# Side-chain substitutions in a minibinder against an ankyrin repeat protein

The starting design is a 66-residue minibinder that lays two helices against its target, an ankyrin repeat domain-containing protein from Erysipelotrichaceae.

Target sequence: MKDTLLAKELLNGVWDVDHAAVKRALTYGADANWIFNGYPILVHAVYTRDLEMVELLISHGASQVGEALGFALESGLGEMVEPLAYQGIVPKAIKVDERFGPHPERFSLPKHTLQSMQA

Starting binder: PFTKKEIEVIEKFIRNLEAVYLYLKIVLKRLKEGKGSKKEFKEFMEFIASLIAKHYKRFKKELKNA

Here is the predicted structure of the unmutated complex.
Amino acid sequence: MKDTLLAKELLNGVWDVDHAAVKRALTYGADANWIFNGYPILVHAVYTRDLEMVELLISHGASQVGEALGFALESGLGEMVEPLAYQGIVPKAIKVDERFGPHPERFSLPKHTLQSMQA
Amino acid sequence: PFTKKEIEVIEKFIRNLEAVYLYLKIVLKRLKEGKGSKKEFKEFMEFIASLIAKHYKRFKKELKNA
């Protein structure tokens, strides 16, 4: 139950570019490595092009930088490449699903998050 | 002359290549600083070659359909 609320707050905060909400969610135990609609939350942040959000997530333990860099390269987001590339990471291939977009109502919680909530 | 839609497709392709170029500059800077390994560089070049091929294939398809 608490993880379901935190997951929604984290994802909505990233898409709303609400740094305070994201920081609160992380402080209350949200996982900066959670996956939404098949994408790490860090990838969602890269899509919004908000560097401060990306840095916030990394500082709170987001480690899927290879996927984020791969997404930035695949999507032509040059402004996001430099901050991610200075992590010294080989980019990873990533596919962008048509469900991936700015509205959270088209997402589903990651399977491992749902499994932990059911426990 | 090219249509507005065709110009947008070309711009997208160029933007995709610009992102690749920016990454290559960073990789080169790291190599000059003595960072990175030949193994990492090989993995990087394989990824980049695949990505450029994907961008070009998408560009051709989109330009034809524009």

On the binder's first helix, A19 and L22 cover target G76 and G78, Y23 sits among hydrophobic side chains, and I26 meets target E82, A85 and Y86. On the second, F47 lies along a target loop, while L51, K54, H55 and R58 surround target E74.

All structures and outcomes here are computed, and none has been tested in the lab. Each variant is built on and compared with the reference, the best design so far.

## E43A

What happens when glutamate 43, on the second helix, becomes alanine?

Prediction: E43A is expected to be harmless. Neither residue holds a steady contact with the target, so the charge seems dispensable. Binder Y23 loses its hydrogen bond to the target's I89 backbone without evident cost.

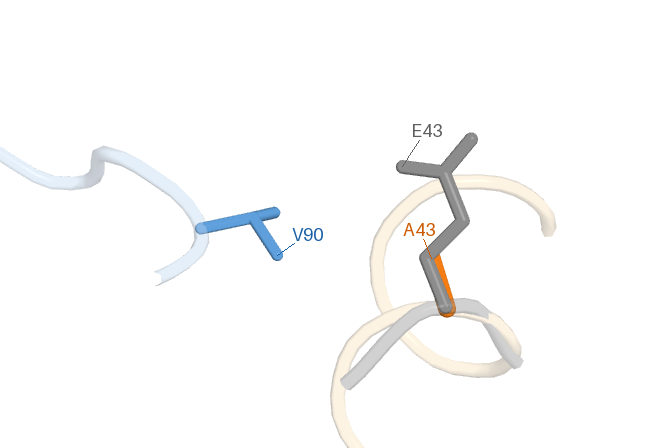
E43A and target V90, with the old side chain in gray, the new one in orange and the target in blue. Each close-up shows one of several predicted models, with close polar atoms joined by dashes; the description keeps to bonds found in a majority of the models.

## L51S

How does a small, polar serine compare with leucine 51 on the second helix?

Prediction: L51S ranks about level with the reference. Leucine's contacts with target L73 and E74 disappear, but binder E43 and F44 reach target V90, and binder R30 hydrogen-bonds to the target's Y86 backbone. These gains may offset the loss.

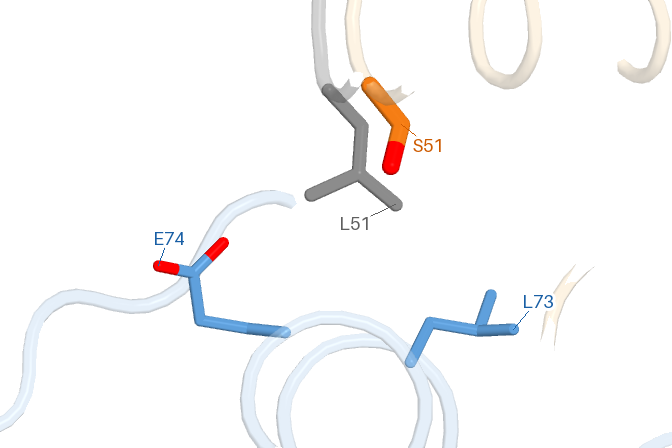
L51S with target L73 and E74.

## L51V

What about valine at the same position?

Prediction: L51V makes little difference to the calculation. Valine is shorter than leucine but still hydrophobic, and it preserves the contacts with target L73 and E74.

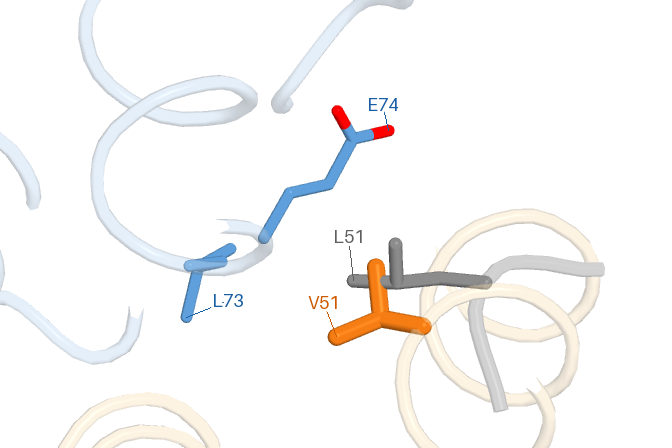
L51V beside target L73 and E74.

## L22Y

Does an aromatic ring suit position 22 on the first helix?

Prediction: L22Y is expected to reduce affinity. Tyrosine rests against target G78 as leucine does, but finds no new partner. Its bulk and polar hydroxyl may be awkward so near the target's backbone.

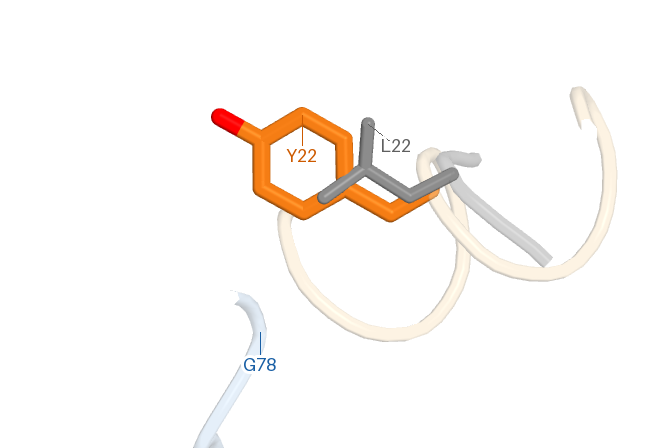
L22Y with target G78.

## Y23R

What follows from replacing the first helix's tyrosine 23 with arginine?

Prediction: Y23R is predicted to be very harmful. Tyrosine nestles among target L69, L73, V81, A85 and P91 and hydrogen-bonds to the I89 backbone. With arginine, the binder can no longer be placed reliably. A flexible, charged chain is probably a poor match for this greasy patch.

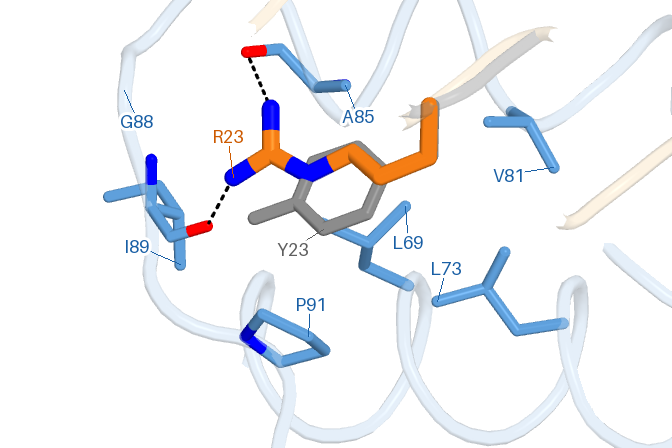
Y23R with target L69, L73, V81, A85, I89 and P91.

## A19M

How does methionine fare in place of alanine 19 on the first helix?

Prediction: The calculation disfavors A19M. Methionine extends beyond target G76 to L73, G78 and V81, but binder L22 loses target G78, and binder H55 loses its hold on target L73 and E74. The longer chain may gain contacts at other residues' expense.

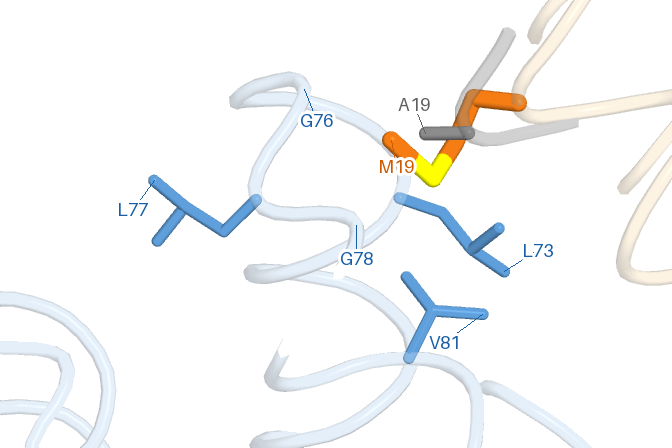
A19M with target L73, G76, L77, G78 and V81.

## L22I

Does it matter if leucine 22 becomes its isomer, isoleucine?

Prediction: L22I is expected to enhance affinity and becomes the reference. Isoleucine keeps target G78 and adds V81. Branching closer to the backbone seems to fit this surface better, with no increase in size.

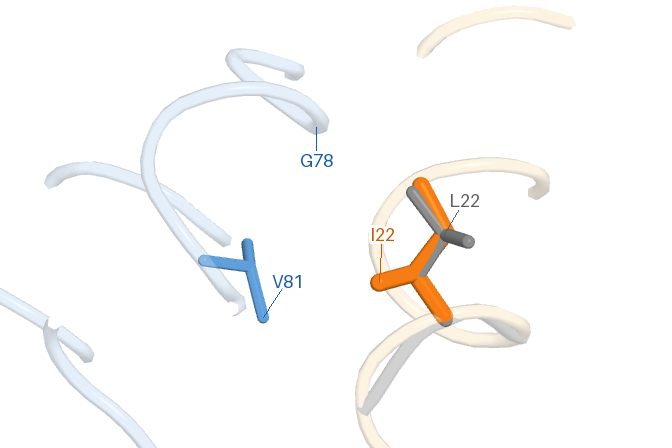
L22I beside target G78 and V81.

## A19I

What does isoleucine do at position 19?

Prediction: A19I is inferior by the score. It adds target G78 and V81 to alanine's G76 contact, but binder I22 loses both, and binder N16 loses a hydrogen bond to the G76 backbone. As with methionine, extra bulk appears to displace neighbors.

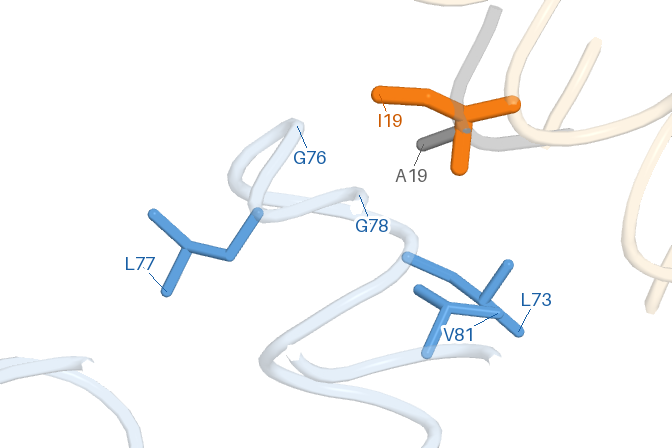
A19I with target L73, G76, L77, G78 and V81.

## E43D

What if glutamate 43 is shortened to aspartate, keeping its charge?

Prediction: E43D is computed to be neutral. Both acids merely graze target V90, consistent with a peripheral position that also tolerates alanine.

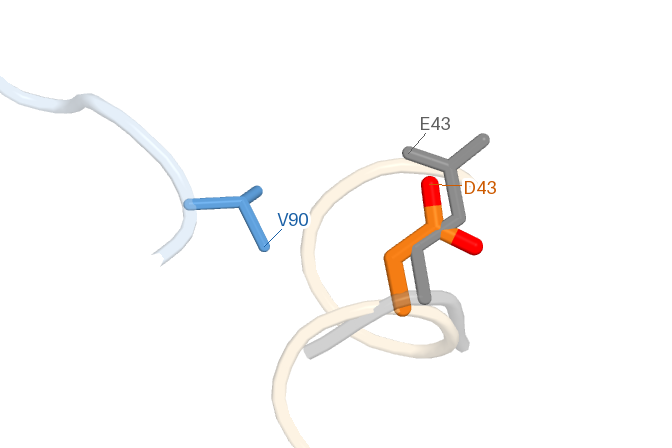
E43D with target V90.

## I22V

How does the smaller valine compare with isoleucine 22?

Prediction: I22V leaves expected affinity about the same, and isoleucine stays. Valine retains target V81 while trading G78 for E82. Both beta-branched residues reach V81, unlike leucine or tyrosine, which suggests that this contact matters.

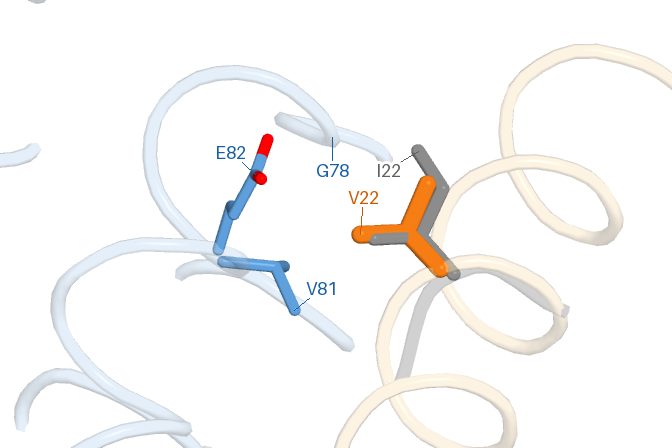
I22V with target G78, V81 and E82.

## G36I

What comes of replacing glycine 36, in the binder's loop, with isoleucine?

Prediction: G36I is predicted to be helpful and joins L22I in the reference. Neither residue touches the target steadily, so direct contacts don't explain the gain. Elsewhere, binder Y23 and I26 settle against target I89, Y23 leaves target A85, and binder R30 hydrogen-bonds to the A85 backbone. A less flexible loop may subtly reposition the helices.

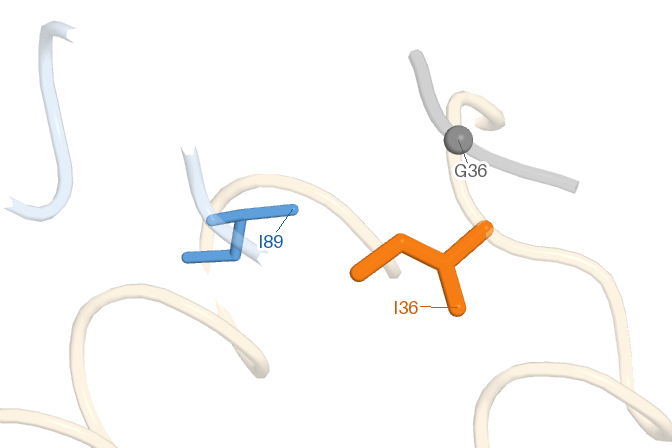
G36I with target I89.

## V27A

What is the effect of trimming valine 27, on the first helix, to alanine?

Prediction: V27A is harmless by the calculation, though not carried forward. Its contact with target I89 becomes marginal, binder I26 also lets go of I89, and binder R30 loses its hydrogen bond to target A85. These contacts appear to be expendable.

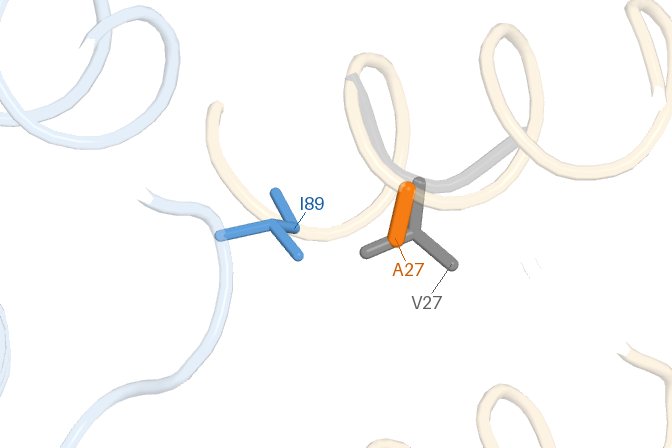
V27A beside target I89.

## F44W

How does tryptophan fare in place of phenylalanine 44 on the second helix?

Prediction: F44W is predicted to be harmful. Phenylalanine touches target I89 and V90, whereas tryptophan keeps only V90. Binder Y23, I26 and V27 also lose their packing against I89, suggesting that the larger ring disturbs the fit around this target loop.

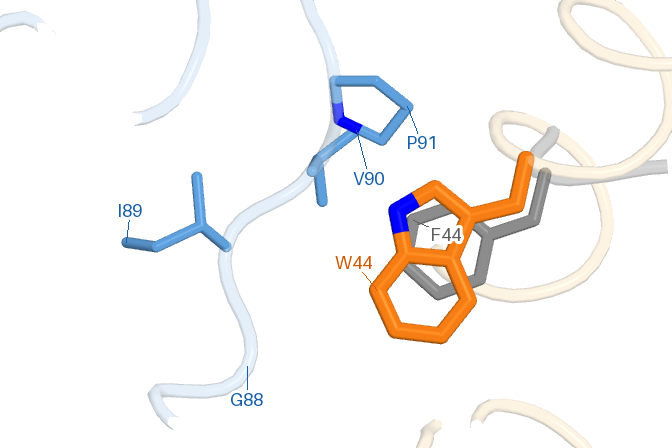
F44W with target G88, I89, V90 and P91.

## K54R

Does exchanging lysine for arginine matter at position 54 on the second helix?

Prediction: K54R is favored by the calculation and enters the reference. The salt bridge to target E74 persists, although lysine's packing against it goes, as does binder R30's hydrogen bond to target A85. Arginine's flat guanidinium group may pair better with the carboxylate, but the contacts alone don't show why it is preferred.

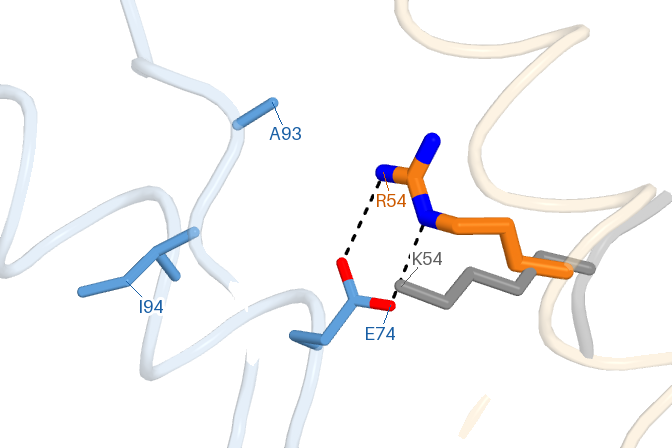
K54R with target E74, A93 and I94.

## F44I

What if phenylalanine 44 becomes isoleucine?

Prediction: F44I scores about the same, so phenylalanine remains. Isoleucine touches both target I89 and V90, suggesting that a hydrophobic side chain of suitable size serves here without being aromatic.

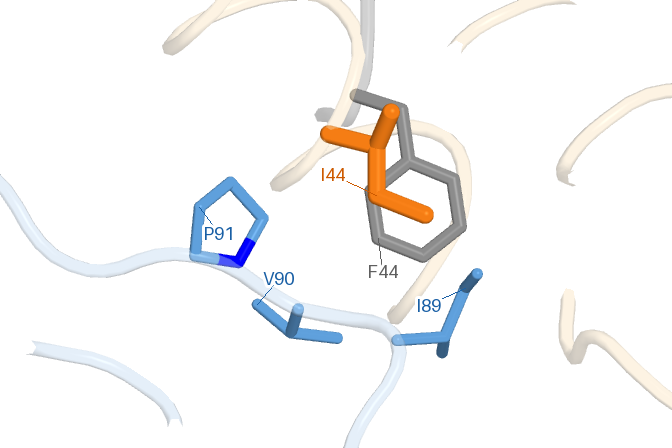
F44I with target I89, V90 and P91.

## I26K

How does lysine compare with isoleucine 26 on the first helix?

Prediction: I26K is expected to lower affinity. Lysine keeps target A85 and I89 but loses E82, forming no salt bridge despite the opposite charge. A compact hydrophobic side chain probably fits this spot better.

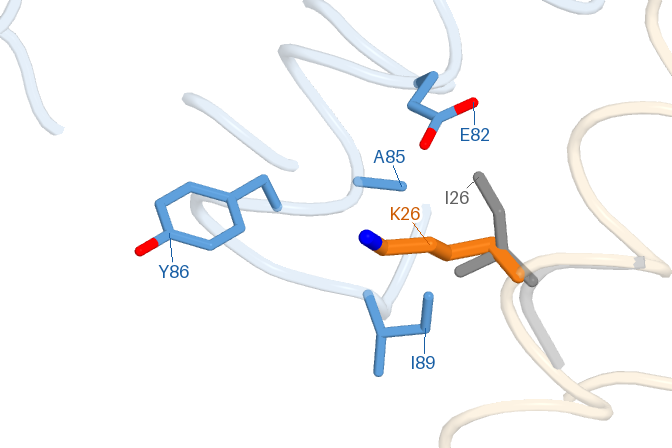
I26K with target E82, A85, Y86 and I89.

## R30L

What happens when arginine 30, on the first helix, becomes leucine?

Prediction: R30L is predicted to be harmless, and the reference is unchanged. Both residues lean on target I89, so nonpolar contact seems sufficient here without the charge.

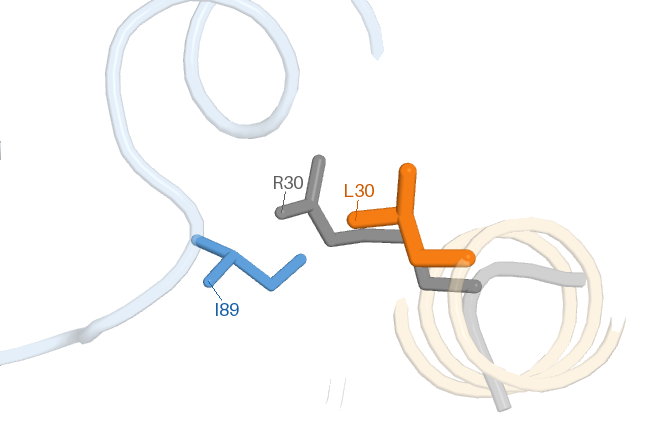
R30L beside target I89.

## L51A

What does alanine do in place of leucine 51?

Prediction: L51A is strongly disfavored by the calculation. Contacts from this position to target L73 and E74 vanish, although binder F47 picks up L73. Serine loses the same contacts without penalty in the starting design, so their loss is not a full explanation. The different reference, or the serine variant's gains elsewhere, may account for the contrast.

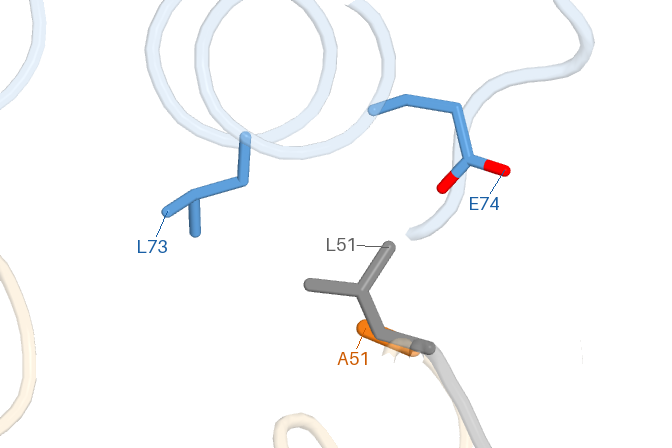
L51A with target L73 and E74.

## The final design: L22I/G36I/K54R

The best design carries L22I/G36I/K54R. It is far superior to the start by the score, and its interface is predicted with confidence.

Final binder: PFTKKEIEVIEKFIRNLEAVYIYLKIVLKRLKEGKISKKEFKEFMEFIASLIARHYKRFKKELKNA

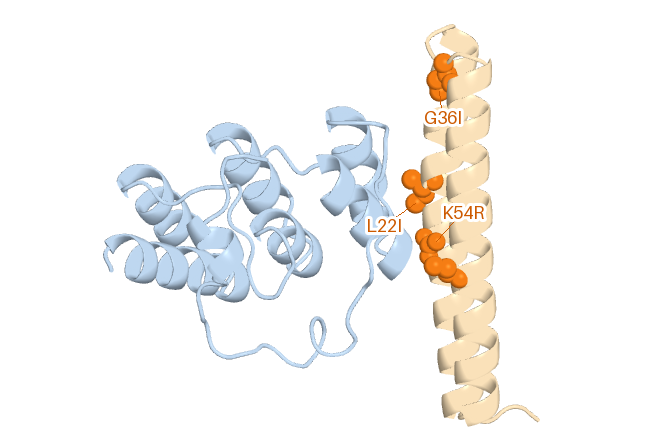
The final complex, with the target in pale blue, the binder in pale orange and the L22I/G36I/K54R side chains as orange spheres.

## What this target wants from a binder

The predictions favor a hydrophobic center built around binder Y23, whose ring meets target L69, L73, V81, I89 and P91. Beside it, they prefer a small alanine at 19, a beta-branched isoleucine or valine at 22, and isoleucine over lysine at 26.

On the second helix, phenylalanine or isoleucine at 44 suits target I89 and V90, while binder F47, never varied, covers target P91 to A93. Positive charges at binder 54 and 58 face target E74, with arginine preferred at 54. Leucine or valine at 51 maintains contact with target L73 and E74. In the binder's loop, isoleucine is favored over glycine at 36, while positions 27, 30 and 43 tolerate the substitutions tried.

The predictions argue most strongly against arginine at 23 and, in the final design, alanine at 51. They also discourage charge in the form of lysine at 26, and added bulk at 19, 22 or 44, even where a larger side chain touches more of the target.